Tuning a nanobody against a MoaD/ThiS family protein

The target is a MoaD/ThiS family protein from Desulfobacterales, or possibly one domain of it. Members of this family are small, ubiquitin-like proteins that typically carry sulfur.

Target sequence: MISVNVKLYGTLPWRFQGYDPEKGLTVQLGQGARVLDLTEKLNIAPADTGVVAIDGRVAKPEERIRAGATIRIFQVAHGG

The binder is a nanobody of 112 residues, starting from this sequence: EVQLVESGGGLVQAGGSLRLSCVASGITISDDVMAWYRQPPGNERDWVATIFQIYIFYADSVKGRFTVSRDNAKNTLYLQMNSLEPEDTATYYCWDDNNKIWGQGTLVTVSS

In silico complex, binder last:
């Protein structure tokens, strides 16, 4: 298992009771987990996922996640 | 010492405009996730907008009326607020998500 810190932005935090924007979420993932595995575990549909960044760098859904990474997930914004 | 200092708040009539500034010192904000929040009197702090690199996201209640921009040379985040409504009355806060720092806030009061 690997542990990552997830920060959510916009309206995405509303899906998580007690979400603290200063702390974010700590999420456990399997070895070799990818961005799409994380969003699936958090029950964030691909249609609701806008930009995802791993340690400040925009990442594709298939990109692997290292242990201890900080993952930022932004909502889809219509028109930008 | 690391600080975010907001300014530009004040009293404005409904339909008016204000431009808020958030000046950072002790850190460089150009690569940071920066946000504006607001706290209406007697209510919780609400998200207004977020900027990350070229990506800018707005709460539905302000989309089309508010514009976020950043001037990296001045290390400053801006919030241009147009078509203000009484419901926009709040203390507005700048947030640096990378460094986990809040500004002190600037009060915006929109009168009828």
């Amino acid at each position: 298992m690997i542990s990552v810190n997830v920060k959510l932005y916009g309206t995405l935090p509303w899906r998580f009771q007690g979400y603290d924007p200063e702390k974010g979420l700590t999420v456990q993932l399997g070895q070799g987990a990818r961005v799409l595995d994380l969003t699936e575990k958090l029950n964030i549909a691909p249609a609701d996922t806008g930009v995802v960044a791993i340690d400040g760098r925009v990442a594709k859904p298939e990109e692997r996640i290292r242990a201890g990474a900080t993952i930022r997930i932004f909502q889809v914004a219509h028109g930008g | 010492e690391v600080q975010l200092v907001e300014s530009g708040g004040g009293l404005v009539q409904a339909g008016g405009s204000l431009r808020l500034s958030c000046v950072a010192s002790g850190i460089t904000i150009s690569d940071d996730v920066m946000a504006w929040y607001r706290q209406p009197p007697g209510n919780e702090r609400d998200w207004v907008a977020t900027i990350f690199q070229i990506y800018i996201f707005y709460a539905d209640s302000v989309k089309g009326r508010f514009t976020v921009s950043r001037d990296n040379a001045k290390n400053t985040l801006y919030l241009q607020m147009n078509s203000l409504e009484p419901e926009d009355t709040a203390t507005y806060y700048c947030w640096d998500d990378n460094n986990k720092i809040w500004g002190q806030g600037t009060l915006v009061t929109v009168s009828s």

The site spans strands and neighboring loops of the target. It offers nonpolar surface at Tyr9, Val51, Ala53, Val58, Phe74 and Ala77, along with the charged side chains of Lys7, Glu22 and Arg72. Numbering runs sequentially along each chain and follows no antibody scheme.

Every structure and binding outcome here is a prediction, with no experimental measurement behind it. Each mutant is built on the baseline, the best design so far, and compared with it. Replacements are always in the binder.

1. Does Phe52 to Tyr, in CDR2, make the binder bind better? No, predicted binding gets worse. Phe52 rests against the target's Ala53 and Phe74, whereas the mutant cannot be placed reliably. The added hydroxyl may be a poor match for this nonpolar patch, since burying a polar group without a partner is costly.

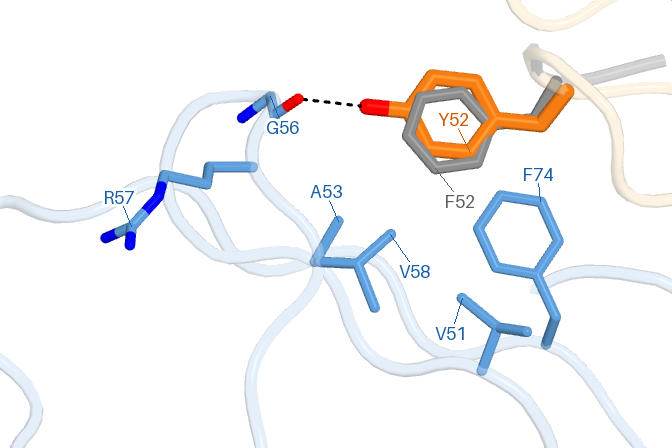
Phe52 to Tyr near the target's Ala53, Val58 and Phe74, with the old side chain gray, the new one orange and target residues blue. These views use one predicted model apiece and draw its polar contacts as dashes; the text counts only contacts that most of the models share.

2. Does the Tyr55 to Thr mutant, also in CDR2, bind more tightly than the baseline? No, less tightly, by prediction. The tyrosine ring covers the target's Val51 and Val58, and with threonine the binding position becomes uncertain. A short, branched side chain probably cannot supply the same broad surface.

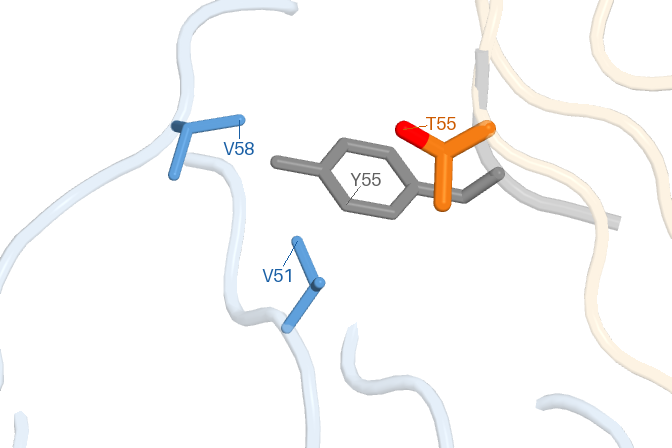
Tyr55 to Thr beside the target's Val51 and Val58.

3. Does Val33 to Thr, in CDR1, help or harm binding? It is predicted to harm it. Val33 sits against the target's Tyr9, Arg72 and Phe74, while the mutant has no dependable placement. Threonine keeps valine's shape but trades a methyl for a hydroxyl, which suggests that polarity is unwelcome beside these aromatic rings.

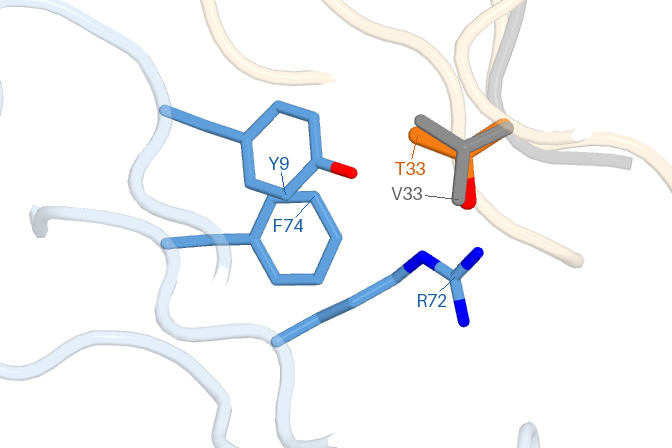
Val33 to Thr with the target's Tyr9, Arg72 and Phe74.

4. What should we expect from combining Val33 to Thr, Phe57 to Ile in CDR2 and Lys100 to Gly in CDR3? Probably weaker binding. In the baseline, Phe57 lies on the target's Val51, Phe74, Gln75 and Ala77, and Lys100 leans on Glu22. The mutant yields no trustworthy complex. Thr33 is already unfavorable alone, so the other two replacements cannot be judged.

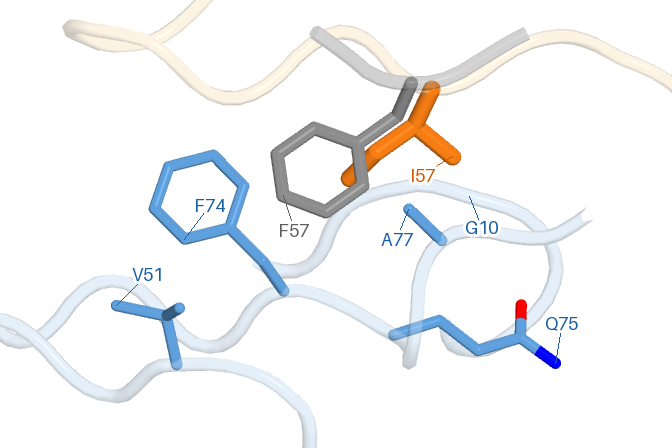
Phe57 to Ile near the target's Val51, Phe74, Gln75 and Ala77.

5. Do Val33 to Ala, Phe52 to Tyr and Tyr55 to Trp together improve binding? No, predicted binding drops. All three original residues touch the target's nonpolar face, and the mutant's position on it is unresolved. Alanine removes bulk and tryptophan adds it, but neither can be blamed individually, especially with the unfavorable Tyr52 present.

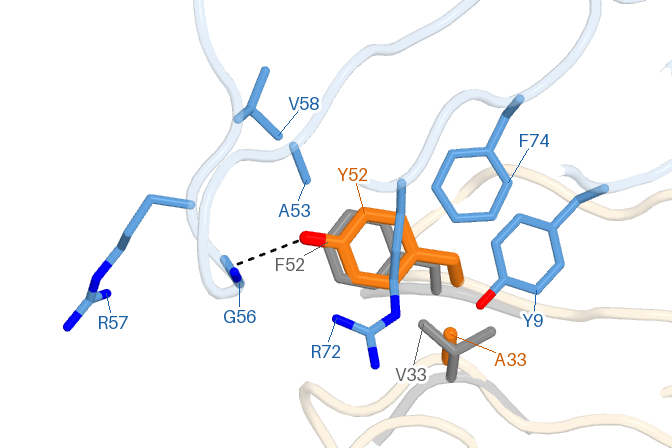
Phe52 to Tyr and Val33 to Ala with the target's Tyr9, Ala53, Arg72 and Phe74.

6. Does a mutant with Phe57 to Leu, plus Trp95 to Phe and Lys100 to Asn in CDR3, bind more tightly than the baseline? Yes, more tightly, by prediction. Leu57 gives up the target's Val51 but reaches Tyr9, keeping Phe74, Gln75 and Ala77. Phe95 meets Glu22, where Trp95 has no steady contact. Asn100 stays against Glu22 and adds hydrogen bonds to its backbone and to Lys7.

Elsewhere, the binder's Asp97 gains a backbone hydrogen bond to Lys7, while its Thr50 leaves the target's Phe74 and its Gln53 loses a hydrogen bond to the Gly56 backbone. The credit belongs to the set, and all three replacements enter the baseline.

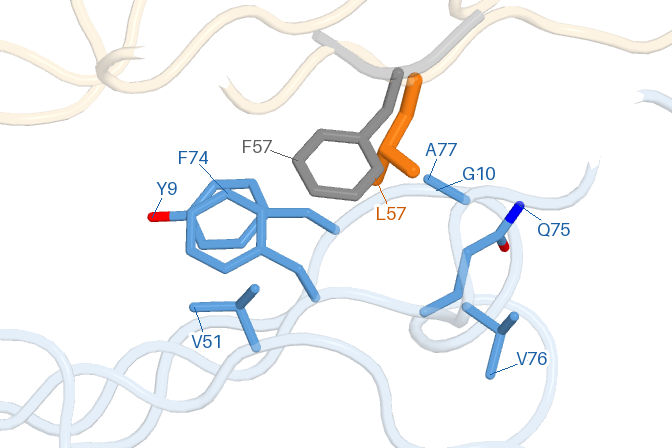
Phe57 to Leu among the target's Tyr9, Val51, Phe74, Gln75 and Ala77.

7. Does Phe95 to Tyr help or harm? Neither, really: predicted binding is about the same. Where phenylalanine rests on the target's Glu22, tyrosine only grazes Pro21 and Glu22, and the binder's Asn100 loses its hydrogen bond to Lys7. The hydroxyl seems tolerated without offering anything, so Phe95 stays.

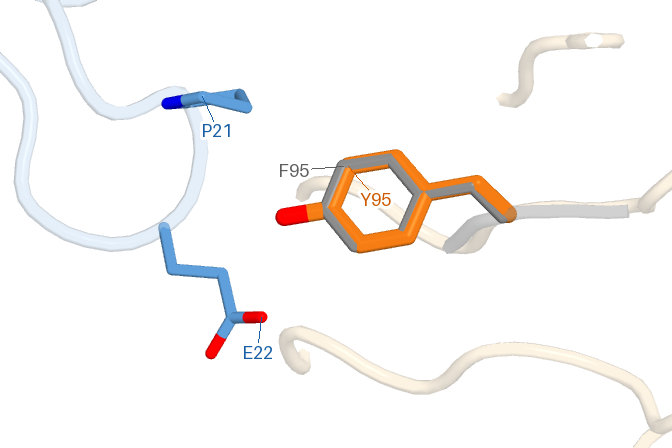
Phe95 to Tyr beside the target's Pro21 and Glu22.

8. What is the expected outcome of Ile56 to Tyr in CDR2? Probably diminished binding. Both side chains merely brush the target's Ala77, so the larger ring finds no new partner. The contacts do not explain the decline.

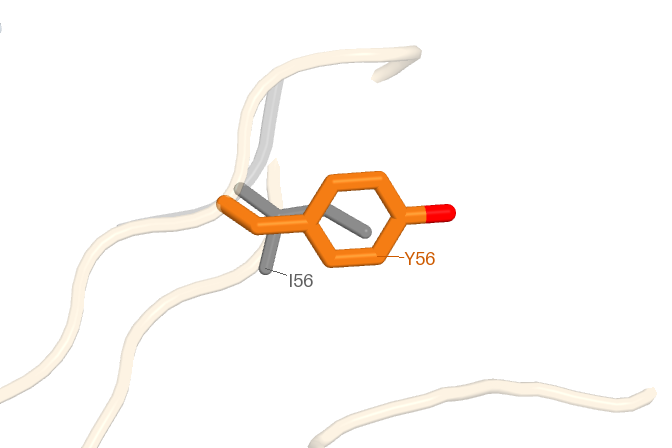
Ile56 to Tyr, with no target residue close enough to be drawn.

9. Does Val33 to Phe make the binder bind better? No, it is predicted to bind worse. Valine now touches the target's Tyr9 and Phe74. Phenylalanine extends this to Ala53 and Arg72, and the binder's Thr50 regains Phe74. The ring may crowd a space better suited to valine, a reminder that more contact need not mean a better fit.

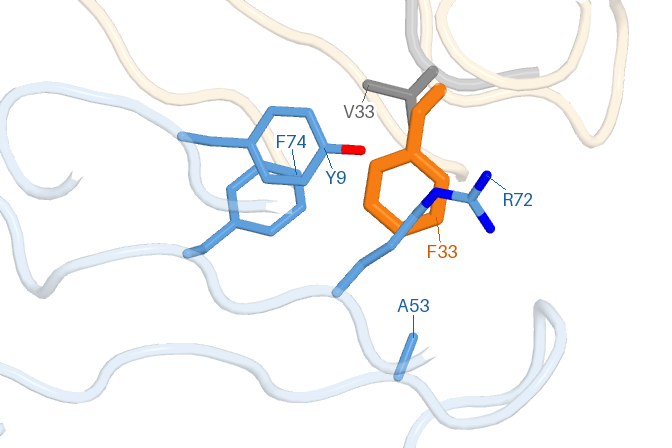
Val33 to Phe among the target's Tyr9, Ala53, Arg72 and Phe74.

10. Does the Asp97 to Gly mutant, in CDR3, bind more tightly than the baseline? No, far less tightly, by prediction. Asp97 forms salt bridges with the target's Lys7 and Arg72, hydrogen bonds to Tyr9 while lying against it, and bonds to Lys7 through its backbone. With glycine, no reliable arrangement emerges. Removing the carboxylate likely takes away a central anchor, and glycine may also loosen the loop.

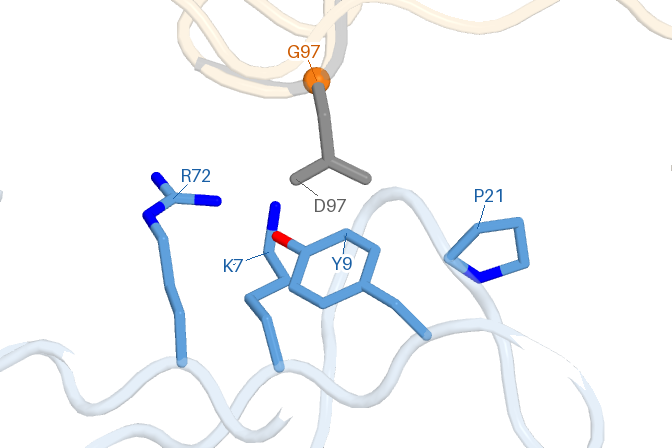
Asp97 to Gly, laid onto the baseline's pose, with the target's Lys7, Tyr9 and Arg72.

11. Does Phe52 to Trp help or harm binding? It helps a great deal, according to the prediction. Tryptophan keeps the contacts with the target's Ala53 and Phe74 and also reaches Val58. Its double ring probably fills this patch more completely. Read alongside the earlier tyrosine, this suggests that extra ring surface is useful here and a hydroxyl at the tip is not. Trp52 joins the baseline.

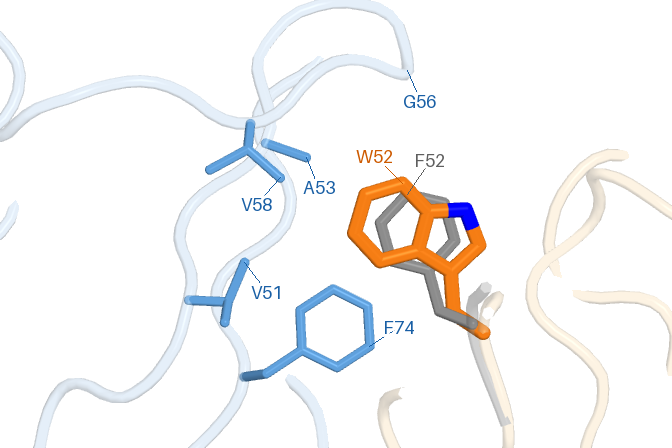
Phe52 to Trp with the target's Ala53, Val58 and Phe74.

12. What should we expect from Asp97 to Met? Probably much weaker binding. Methionine has no negative charge for the target's Lys7 and Arg72 and is a poor hydrogen-bond partner for Tyr9, and the mutant cannot be positioned with confidence. Since glycine and methionine both fare badly, the missing carboxylate looks like the common cause.

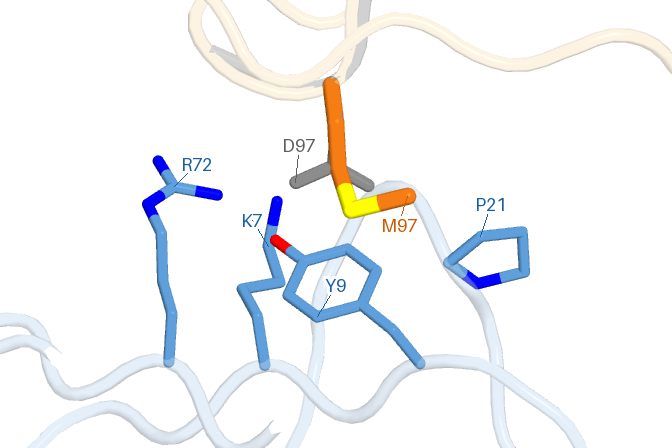
Asp97 to Met, laid onto the baseline's pose, with the target's Lys7, Tyr9 and Arg72.

13. Does Asn100 to Ala make the binder bind better? Yes, predicted binding goes up. Alanine gives up the hydrogen bond to the backbone of the target's Glu22 but still touches that residue. Meanwhile the binder's Trp52 picks up Gly56 and its Val33 slips off Phe74. A smaller side chain may let the interface settle more comfortably, though the contacts give no clear reason. Ala100 is carried forward.

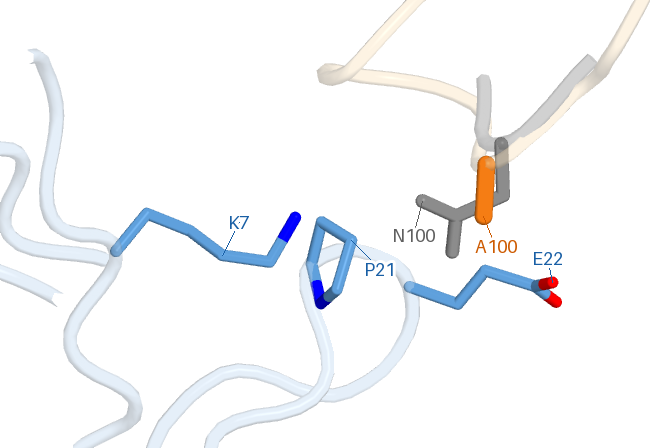
Asn100 to Ala near the target's Lys7, Pro21 and Glu22.

14. Does the Asn98 to Tyr mutant, in CDR3, bind more tightly than the baseline? No, it is predicted to bind far less tightly. Asparagine only skims the target's Arg72, whereas tyrosine presses against it. The ring might interfere with the way Arg72 pairs with the binder's Asp97, but that salt bridge is not lost, so the large drop remains unexplained.

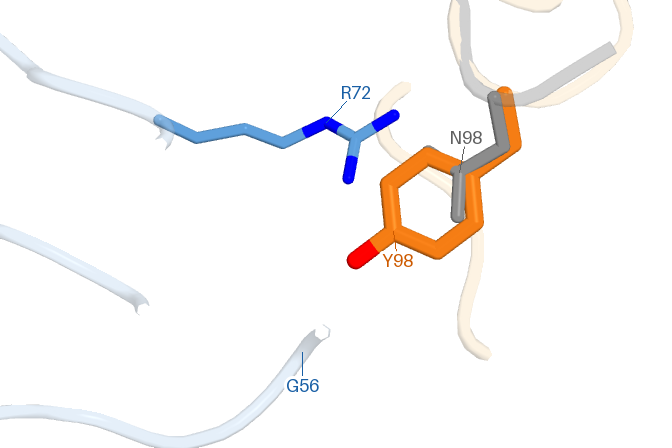
Asn98 to Tyr with the target's Gly56 and Arg72.

15. Does Tyr55 to His help or harm? Neither, with predicted binding roughly unchanged. Both rings lie against the target's Val51, and the binder's Val33 regains Phe74 in the mutant. Given the earlier result with threonine, a flat ring may be what counts here. The baseline keeps Tyr55.

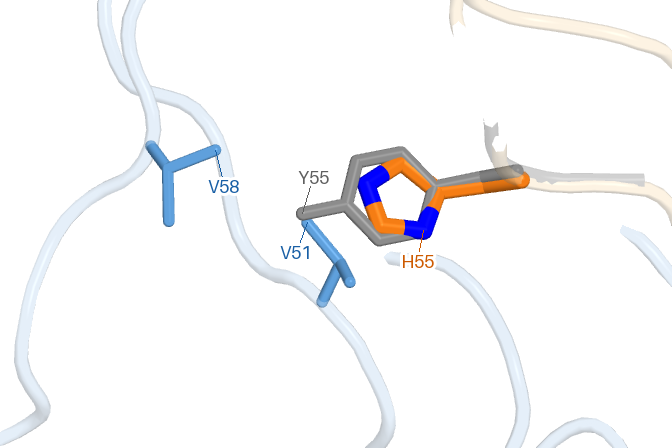
Tyr55 to His beside the target's Val51 and Val58.

16. What is the expected outcome of Thr50 to Lys in CDR2, together with Phe95 to Glu and Asp97 to Ser? Probably greatly diminished binding. In the baseline, Thr50 touches the target's Tyr9, Phe95 rests on Pro21 and Glu22, and Asp97 holds its salt bridges. The mutant has no convincing placement. Losing Asp97 could be enough, though a long, charged lysine by Tyr9 and an acid facing Glu22 might add to the cost.

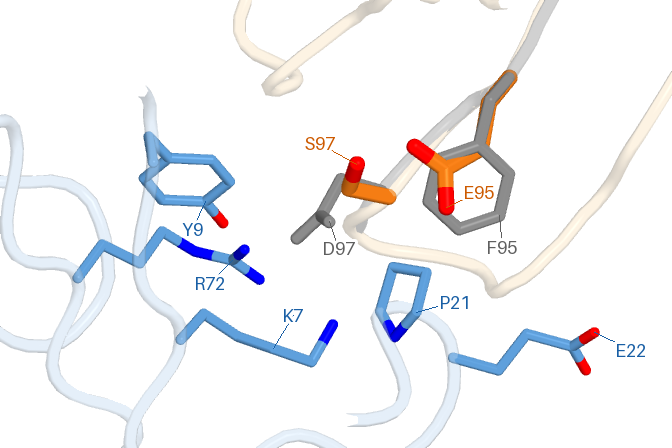
Asp97 to Ser and Phe95 to Glu, laid onto the baseline's pose, with the target's Lys7, Tyr9, Glu22 and Arg72.

17. Does Phe95 to Trp, restoring the starting residue, make the binder bind better? No, predicted binding falls sharply. Both rings touch the target's Pro21 and Glu22, and the binder's Val33 regains Phe74, so the contacts do not account for the loss. As tyrosine is tolerated here, the wider double ring may simply fit poorly. The result hints that Phe95 contributes to the gain in mutant 6, although the background has since changed.

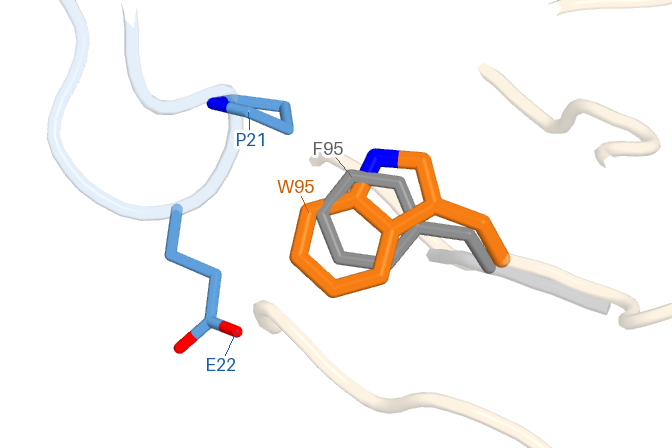
Phe95 to Trp beside the target's Pro21 and Glu22.

The best design overall is mutant 13, which differs from the start by Phe52 to Trp, Phe57 to Leu, Trp95 to Phe and Lys100 to Ala. It is predicted to bind far better than the starting nanobody, with a confidently modelled interface.

Final sequence: EVQLVESGGGLVQAGGSLRLSCVASGITISDDVMAWYRQPPGNERDWVATIWQIYILYADSVKGRFTVSRDNAKNTLYLQMNSLEPEDTATYYCFDDNNAIWGQGTLVTVSS

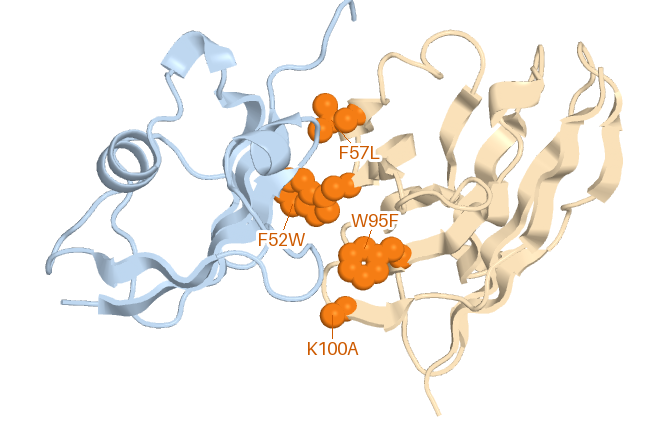
The whole final complex, with the target pale blue, the binder pale orange and the side chains that differ from the start as orange spheres.

So what does this target want from a binder? The predictions favor a charged anchor next to a well-fitted nonpolar surface. The anchor is the binder's Asp97, whose carboxylate engages the target's Lys7, Arg72 and Tyr9. Every mutant that removes it fares far worse.

On the nonpolar side, they favor tryptophan at binder position 52, covering the target's Ala53, Gly56, Val58 and Phe74. Position 33 suits a compact, nonpolar valine against Tyr9, and position 55 a tyrosine or histidine ring against Val51. Leu57 meets Tyr9, Phe74, Gln75 and Ala77, though its benefit is never tested alone. The binder's Thr50 and Trp47 complete this face at Tyr9 and Gly10.

Around the target's Pro21 and Glu22, the predictions favor a single aromatic ring at binder position 95 and a small alanine at 100, with the framework's Trp102 hydrogen bonding to Glu22.

Besides the loss of Asp97, they argue against threonine or phenylalanine at 33, threonine at 55, tryptophan at 95, and tyrosine at 52, 56 or 98. Added bulk pays off at position 52, but elsewhere an extra contact is no guarantee of better predicted binding.